A lone serine stood out in this binding site, the only polar side chain in a patch of isoleucine, leucine, proline and phenylalanine. The target was an MD-2-related lipid-recognition domain-containing protein from Braconidae, possibly just one domain of it, and the binder was a nanobody. Every structure and effect described here was computed rather than measured.

Target sequence: MYRITLGLVLYLAVSANAAFQDCGSKVGSYNNVTVTNCDPDASICTLTRGKDVSININFELDKDIKKVNSVVHGIILGIPLSFPIAHPNACEASGLKCPMTKDGGPYEYKASLHVETFFPKLKVDVKWELKDENDSNIVCVLVPAELK

Starting nanobody: QVQLVESGGGPVEAGGSLRLSCAASGRTFSDYAFAWFRQAPGKEREFLSVLLWSENRISIADSVKGRFTMSRDPAKITVYLQMNGLKPEDTAVYYCAAVPDADQFRALFPGGIDDWGQGTQVTVSS

Computed backbone of the complex, before any changes:
Amino acid sequence: MYRITLGLVLYLAVSANAAFQDCGSKVGSYNNVTVTNCDPDASICTLTRGKDVSININFELDKDIKKVNSVVHGIILGIPLSFPIAHPNACEASGLKCPMTKDGGPYEYKASLHVETFFPKLKVDVKWELKDENDSNIVCVLVPAELK
Amino acid sequence: QVQLVESGGGPVEAGGSLRLSCAASGRTFSDYAFAWFRQAPGKEREFLSVLLWSENRISIADSVKGRFTMSRDPAKITVYLQMNGLKPEDTAVYYCAAVPDADQFRALFPGGIDDWGQGTQVTVSS
Repeated sequence: MYRITLGLVLYLAVSANAAFQDCGSKVGSYNNVTVTNCDPDASICTLTRGKDVSININFELDKDIKKVNSVVHGIILGIPLSFPIAHPNACEASGLKCPMTKDGGPYEYKASLHVETFFPKLKVDVKWELKDENDSNIVCVLVPAELK
Repeated sequence: QVQLVESGGGPVEAGGSLRLSCAASGRTFSDYAFAWFRQAPGKEREFLSVLLWSENRISIADSVKGRFTMSRDPAKITVYLQMNGLKPEDTAVYYCAAVPDADQFRALFPGGIDDWGQGTQVTVSS
């Protein structure tokens, strides 16, 4: 009893330090995510105001996909606020050639955001979703961040 | 065109309470975010709270958490800011803002917002 309880506490403490989290990938899965100047093992990414931030997502598909649209939310204290990106059609702007086949992977999604100088200094969880033609999540990546 | 009218400001003694109202009109707001800001003399507008209209989901800035709350009345198309435990440093003009669905993140900062009310003065005496 005593030894089991101690081991469980240690596992929970280690898992709390994962930076990027799956938030609802369904018809695909990501293998790797990189964000500008962010160590994937860090608990929070620093996004510098006045600079560009890029995200790269390497992923696989569970089915054939005709379209990919990017949807971004900034989650502040559990409330998701919509955040438009300049080129949400990933087939046109993000390095994907649609249609894509289940077995044609791995695929690499690339996108950039400019972090405006007038954005507030705050903590935000960035929810980055790639959606198929049926509005189903291909991948969902949650990136804990702090605007500085 | 969006119209926002704040009311409920005025003088109040420290420790007191006020409820501000912001009546919205001029369109359907089902997909809007509403925000409260304040501006003390010589300062920039400070974010206080945001409400997602359709979900009735609310976030409050840490600086006023536990003292201020936000709510809505869908029948009157009105949002409220309930302010308790008021302090002299809460003296400011309080503004209501509205942001459409496509870019709700803009509700967090004044430079991102096009639709503001006229403001209502709150003055907290010591």

Numbering runs sequentially along each chain, not by an antibody scheme. The target's serine, Ser82, ended a strand that included Ile79, Pro80 and Leu81, with Ile76 nearby and loops supplying Phe83, Pro84, Phe118, Phe119 and Pro120. The nanobody's CDR2 lay against Ile79 to Leu81, while its CDR3 hydrogen-bonded to Ser82 and covered the surrounding hydrophobic residues. Each round altered the baseline, the best design up to that point.

Round 1 put proline in place of Ala102 and arginine in place of Phe105, both in CDR3. Ala102 had only grazed the target's Ser82 and Pro84, whereas Phe105 had packed against Phe83 and Phe119 and shared a main-chain hydrogen bond with Ser82. The pair was strongly disfavored by the calculation. No reliable pose emerged. A charge among phenylalanines was probably costly, though proline may also have distorted the loop.

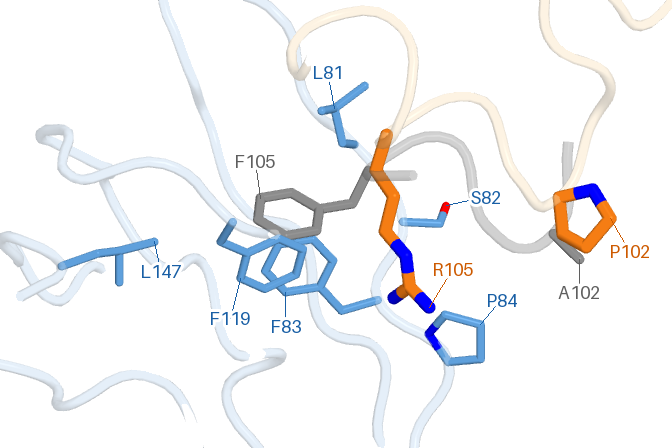
Arginine in place of Phe105 and proline in place of Ala102 near the target's Ser82, Phe83 and Phe119, with old side chains gray, new ones orange and target residues blue. Each close-up shows one of several predicted models, with close polar atoms joined by dashes; only those that persist from model to model count as bonds in the text.

Round 2 tried proline in place of Trp53, a CDR2 residue with no lasting target contact, and glutamate in place of Asp103, which had rested on the target's Pro84. This variant came out ahead in the prediction and became the baseline. Pro53 also stayed off the target, and Glu103 still met Pro84. The binder's Phe105 gained contact with Pro84 and Glu116, and Phe47 took over from Leu52 and Arg57 at the target's Ile79. The loops may have settled better, but neither substitution could be credited alone.

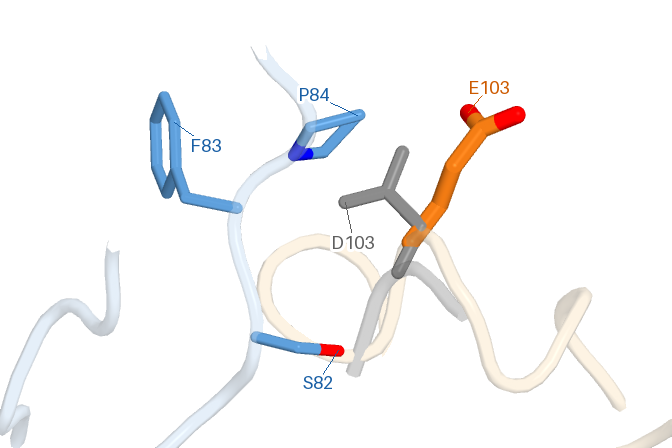
Glutamate in place of Asp103 beside the target's Ser82, Phe83 and Pro84.

In round 3 came lysine in place of Asn56, which had no stable contact, and glutamate in place of Gly111, which had just brushed the target's Phe118. The design was predicted to bind much more tightly, and both substitutions were carried forward. In a shifted pose, Lys56 lay on Ile79 and Glu111 on Phe118, presumably using the nonpolar stems of their side chains. The binder's Ile58 now packed against Ile76, Ile79 and Leu81, while Phe47, Val50 and Ser59 left Ile79. This new hydrophobic seat for CDR2 plausibly explained the gain.

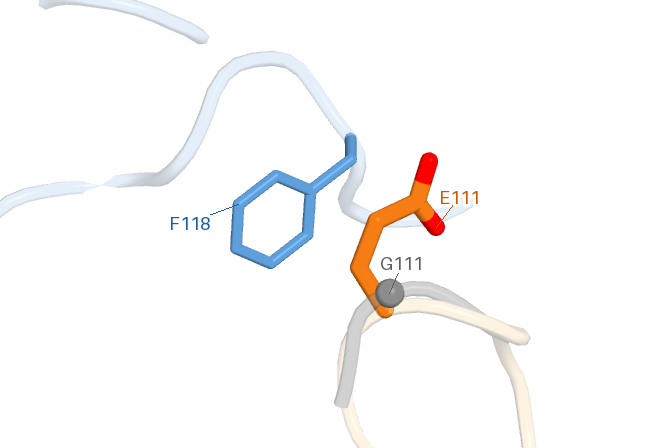
Glutamate in place of Gly111 by the target's Phe118, with the old binder laid onto the new pose.

Round 4 combined glycine in place of Ile58 with valine in place of Phe105. Ile58 had covered the target's Ile76, Ile79 and Leu81, and Phe105 by now touched Ile76, Leu81, Phe83 and Phe119. The calculation disfavored the variant heavily. The pose moved, Gly58 lost touch with the target, and Val105 reached only Leu81 and Phe119, without the main-chain bond to Ser82. Shrinking both side chains likely left too much hydrophobic surface uncovered.

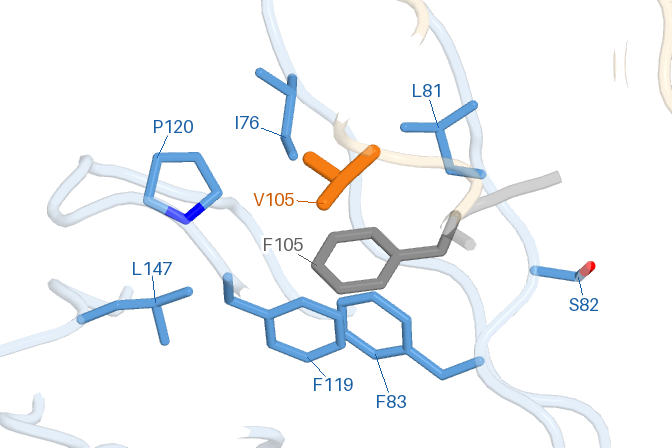
Valine in place of Phe105 among the target's Ile76, Leu81, Phe83 and Phe119.

Round 5 tested isoleucine in place of Leu108, a CDR3 residue that had sat against the target's Leu81. The change was predicted to be strongly deleterious. Ile108 touched both Leu81 and Ile76, but the binder shifted, Lys56 came off Ile79, and Ile58 came off Ile76 and Ile79. Since the two side chains are isomers, shape rather than hydrophobicity appeared to matter.

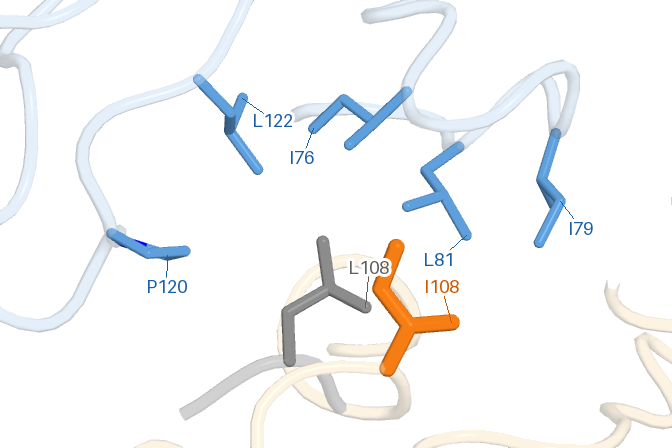
Isoleucine in place of Leu108 near the target's Ile76, Leu81 and Pro120.

Round 6 brought isoleucine in place of Leu52, which had packed on the target's Leu81, and glutamine in place of Asp101, whose backbone had bonded to Ser82. Together they were expected to reduce affinity sharply. Ile52 scarcely reached Leu81, Gln101 made no lasting contact, and the binder's Lys56 and Ile58 slid off Ile79. Either weakened contact could have unsettled the pose.

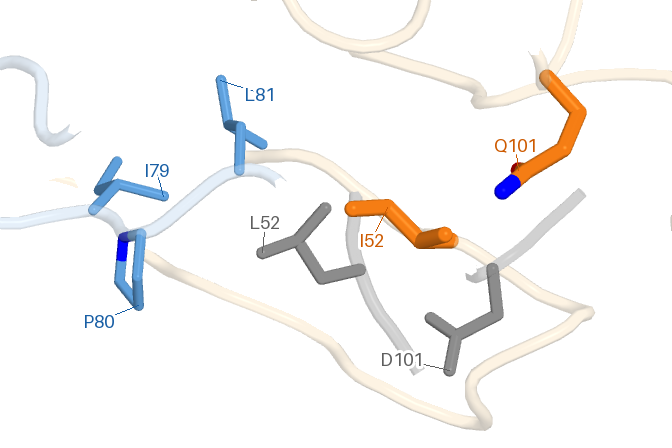
Isoleucine in place of Leu52 and glutamine in place of Asp101, shown with the target's Ile79, Pro80 and Leu81.

Round 7 placed tyrosine in place of Phe105, the ring that had spanned the target's Ile76, Leu81, Phe83 and Phe119. It came out far behind in the prediction. Tyr105 hydrogen-bonded to Glu116 and touched Phe83, Pro84, Phe118 and Phe119, but gave up Ile76, Leu81 and the main-chain bond to Ser82. The binder's Lys56 and Ile58 also left Ile79. The hydroxyl seemingly drew the ring toward a polar partner, so a new hydrogen bond came at the expense of the wider fit.

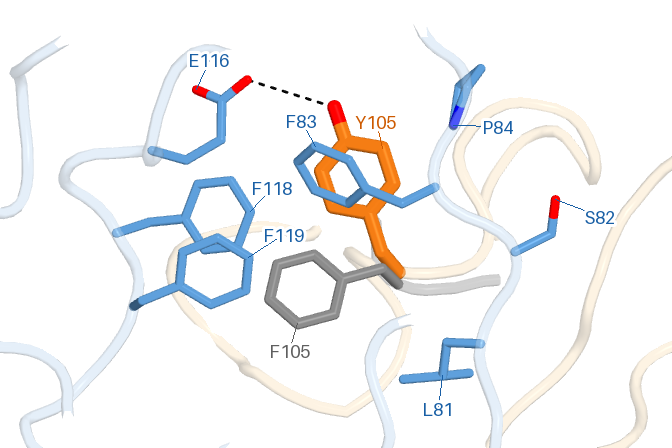
Tyrosine in place of Phe105 with the target's Phe83, Glu116, Phe118 and Phe119.

Round 8 returned to valine in place of Phe105, the residue on Ile76, Leu81, Phe83 and Phe119, and added phenylalanine in place of Glu111, which had lain on the target's Phe118. Binding was predicted to be much weaker. In the altered pose, Val105 touched Leu81, Phe118 and Phe119 but again lacked the bond to Ser82, and Phe111 met Pro120. A ring at the edge apparently could not make up for one removed from the center.

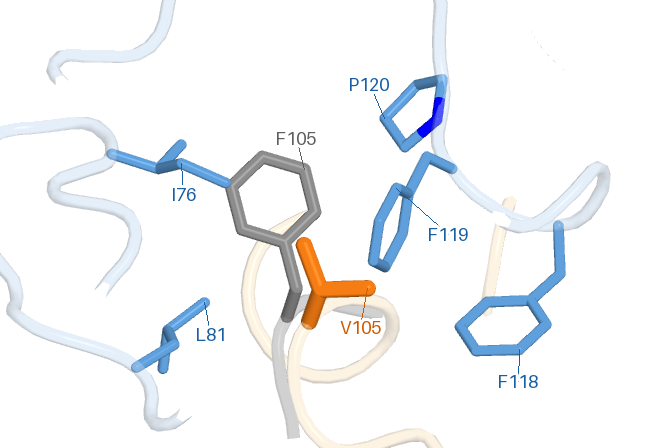
Valine in place of Phe105 near the target's Leu81, Phe118 and Phe119, with the old binder laid onto the new pose.

Round 9 introduced phenylalanine in place of Arg57, a CDR2 residue that had hardly touched the target's Ile79. The calculation strongly disfavored it. Phe57 did pack on Ile79 and Pro80, but its neighbors Lys56 and Ile58 lost Ile79, and the binder's Phe47, Val50 and Ser59 returned there. The ring probably competed for a surface that was already well covered.

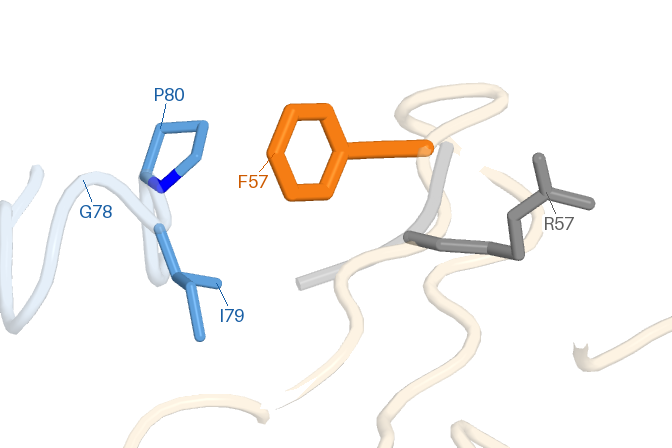
Phenylalanine in place of Arg57 by the target's Ile79 and Pro80, with the old binder laid onto the new pose.

Round 10 used serine in place of Ala102, whose backbone by this stage bonded to the target's Ser82. The substitution was predicted to be beneficial and joined the baseline. Ser102 kept the same bond and added nothing, so the contacts did not explain the gain. A small polar side chain may simply have suited this part of the loop.

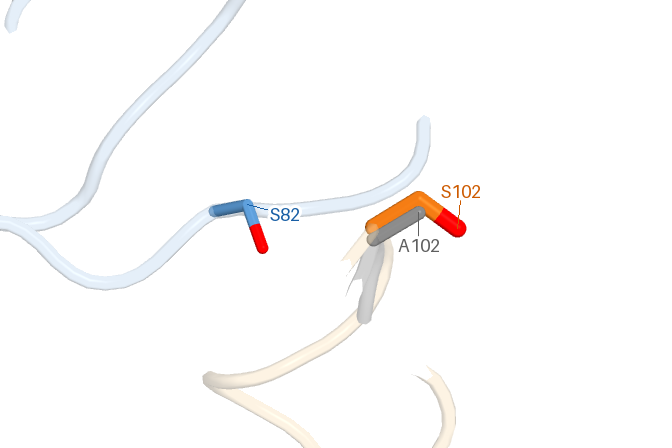
Serine in place of Ala102 next to the target's Ser82.

Round 11 paired histidine in place of Asp101 with phenylalanine in place of Leu108. The former had offered its backbone to the target's Ser82, and the latter now touched Leu81 and Pro120. A large drop in affinity was predicted. The complex could not be modelled with confidence. The larger ring may have crowded position 108, or histidine may have disturbed the loop.

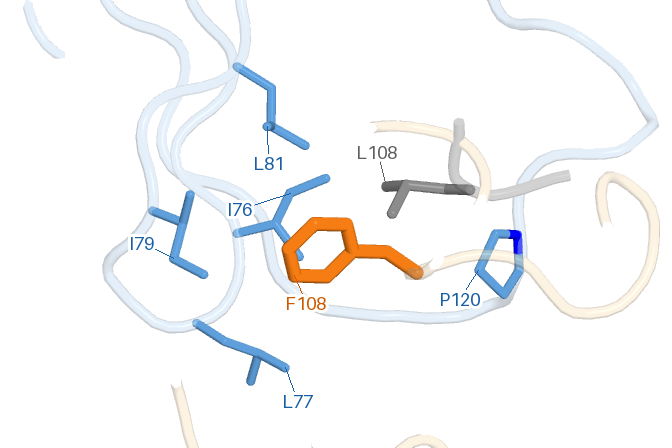
Phenylalanine in place of Leu108 among the target's Ile76, Leu81 and Pro120.

Round 12 set glutamate in place of Leu108, the partner of Leu81 and Pro120, and leucine in place of Phe109, which had covered the target's Phe118, Phe119 and Pro120. This design fell far behind in the prediction. Its placement was uncertain, but a carboxylate on a nonpolar surface and the loss of aromatic packing were both plausible causes.

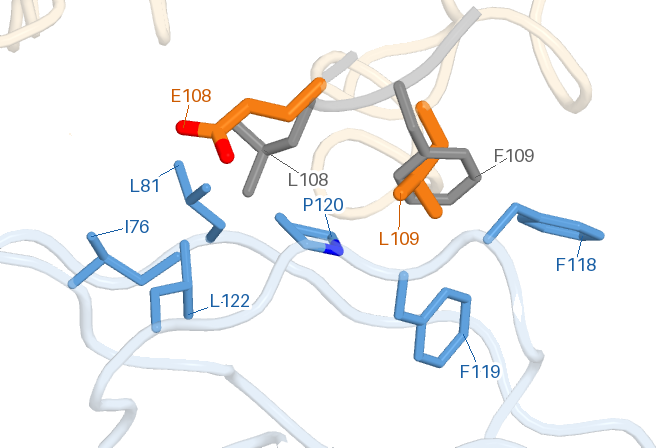
Glutamate in place of Leu108 and leucine in place of Phe109 near the target's Leu81, Phe118 and Phe119, with the variant laid onto the earlier design's pose.

Round 13 tried asparagine in place of Gln104 and isoleucine in place of Phe109. Gln104 had packed on the target's Leu81 and bonded to Ser82 through both side chain and backbone, while Phe109 had spanned Phe118 to Pro120. The pair was predicted to bind far more weakly. Asn104 only skimmed the target, the binder's Asp101 and Ser102 lost their bonds to Ser82, and Ile109 missed Pro120. Glutamine's extra length may have held the hydrogen-bond network together, although it was not tested alone.

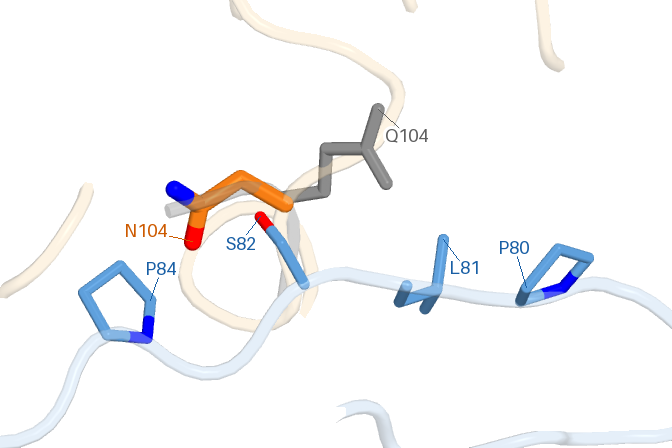
Asparagine in place of Gln104 beside the target's Leu81, Ser82 and Pro84.

Round 14 had glutamine in place of Phe105 and tyrosine in place of Leu108, two residues that had shared the target's Leu81 and between them reached Ile76, Phe83, Phe119 and Pro120. The result was strongly disfavored by the calculation. No trustworthy pose was found, likely because polar groups had entered the hydrophobic center of the interface.

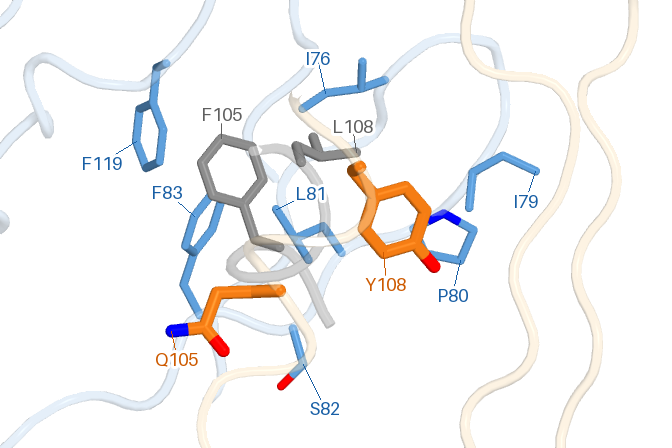
Glutamine in place of Phe105 and tyrosine in place of Leu108 near the target's Ile76, Leu81, Phe83 and Phe119.

Round 15 took valine in place of Ser102 and serine in place of Phe105. Both old residues had bonded to the target's Ser82 through their backbones, and Phe105 had filled the hydrophobic patch beside it. The combination was predicted to be highly deleterious. The binder found no dependable position, and losing the ring seemed the likelier cause, though valine could have contributed.

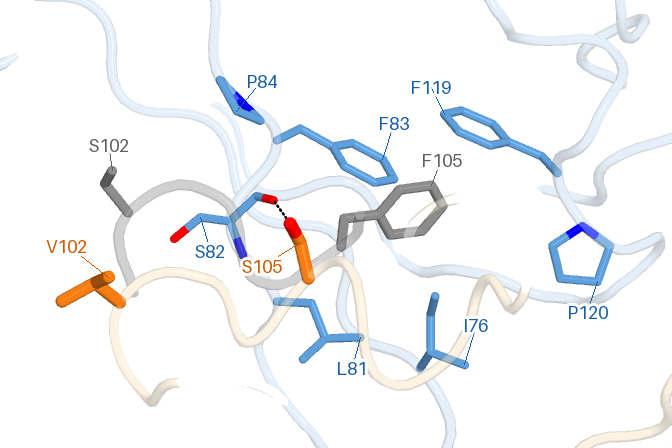
Serine in place of Phe105 and valine in place of Ser102 around the target's Leu81, Ser82, Phe83 and Phe119.

Round 16 examined arginine in place of Lys56, which had lain on the target's Ile79, and leucine in place of Ser102, a backbone partner of Ser82. These were expected to reduce affinity greatly. The pose changed, leaving Arg56 without steady contact, Leu102 just brushing Pro84, and the binder's Ile58 off its hydrophobic seat. Conserving the charge at 56 had not preserved the contact, and bulk at 102 may have hindered the approach to Ser82.

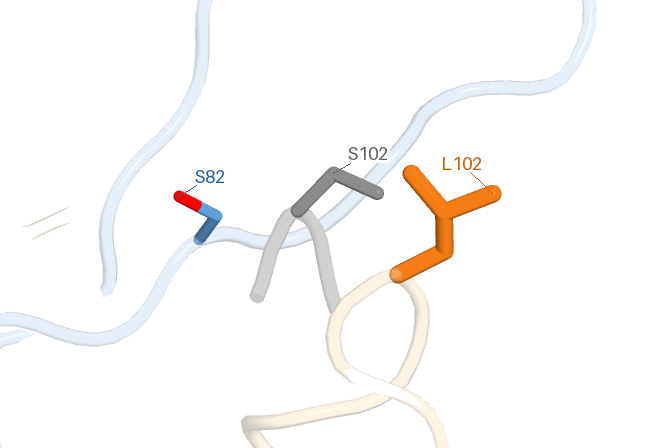
Leucine in place of Ser102 by the target's Ser82.

Round 17 put glycine in place of Leu108 and valine in place of Phe109, which together had covered the target's Leu81, Phe118, Phe119 and Pro120. The variant came out far behind in the prediction. Gly108 hardly met Leu81, Val109 kept only Pro120, and the binder's Lys56 and Ile58 left Ile79 as the pose moved. The smaller residues probably could not fill the space.

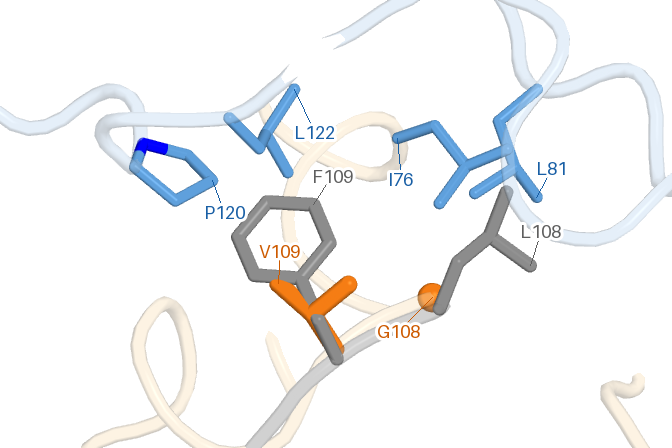
Glycine in place of Leu108 and valine in place of Phe109 near the target's Leu81 and Pro120, with the old binder laid onto the new pose.

The best design overall was that of round 10, carrying Pro53, Lys56, Ser102, Glu103 and Glu111. It had a confidently modelled interface and was predicted to bind much more tightly than the start.

Final nanobody: QVQLVESGGGPVEAGGSLRLSCAASGRTFSDYAFAWFRQAPGKEREFLSVLLPSEKRISIADSVKGRFTMSRDPAKITVYLQMNGLKPEDTAVYYCAAVPDSEQFRALFPEGIDDWGQGTQVTVSS

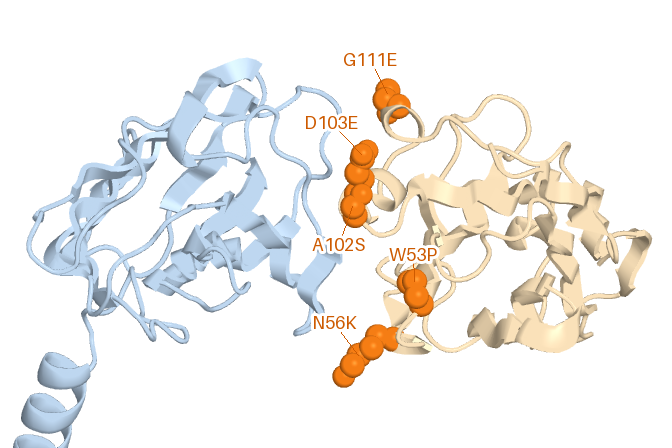
The whole final complex, with the target pale blue, the binder pale orange and side chains that differ from the start as orange spheres.

The predictions favored a binder that satisfied the target's Ser82 and covered the nonpolar surface around it. In CDR3, the backbone of residues 101 to 105 and the side chain of Gln104 supplied the hydrogen bonds, with a small residue, best serine, at 102. Phe105 provided a nonpolar ring against Ile76, Leu81, Phe83 and Phe119, Leu108 fitted against Leu81 and Pro120, and Phe109 covered Phe118 to Pro120. In CDR2, the aliphatic Leu52 and Ile58 covered Leu81, with Ile58 also reaching Ile76 and Ile79. Long charged residues were accommodated at the rim, Lys56 on Ile79, Glu103 on Pro84 and Glu111 on Phe118.

The calculations disfavored designs that shrank the central hydrophobic residues or added polarity to them, though many such changes were tested only in pairs. Even tyrosine at 105 or isoleucine at 108 was enough alone, as was a ring at 57. Each of these three gained local contacts while pulling Lys56 and Ile58 off the target's Ile79, which suggested that a new contact was worth having only if the rest of the interface stayed seated.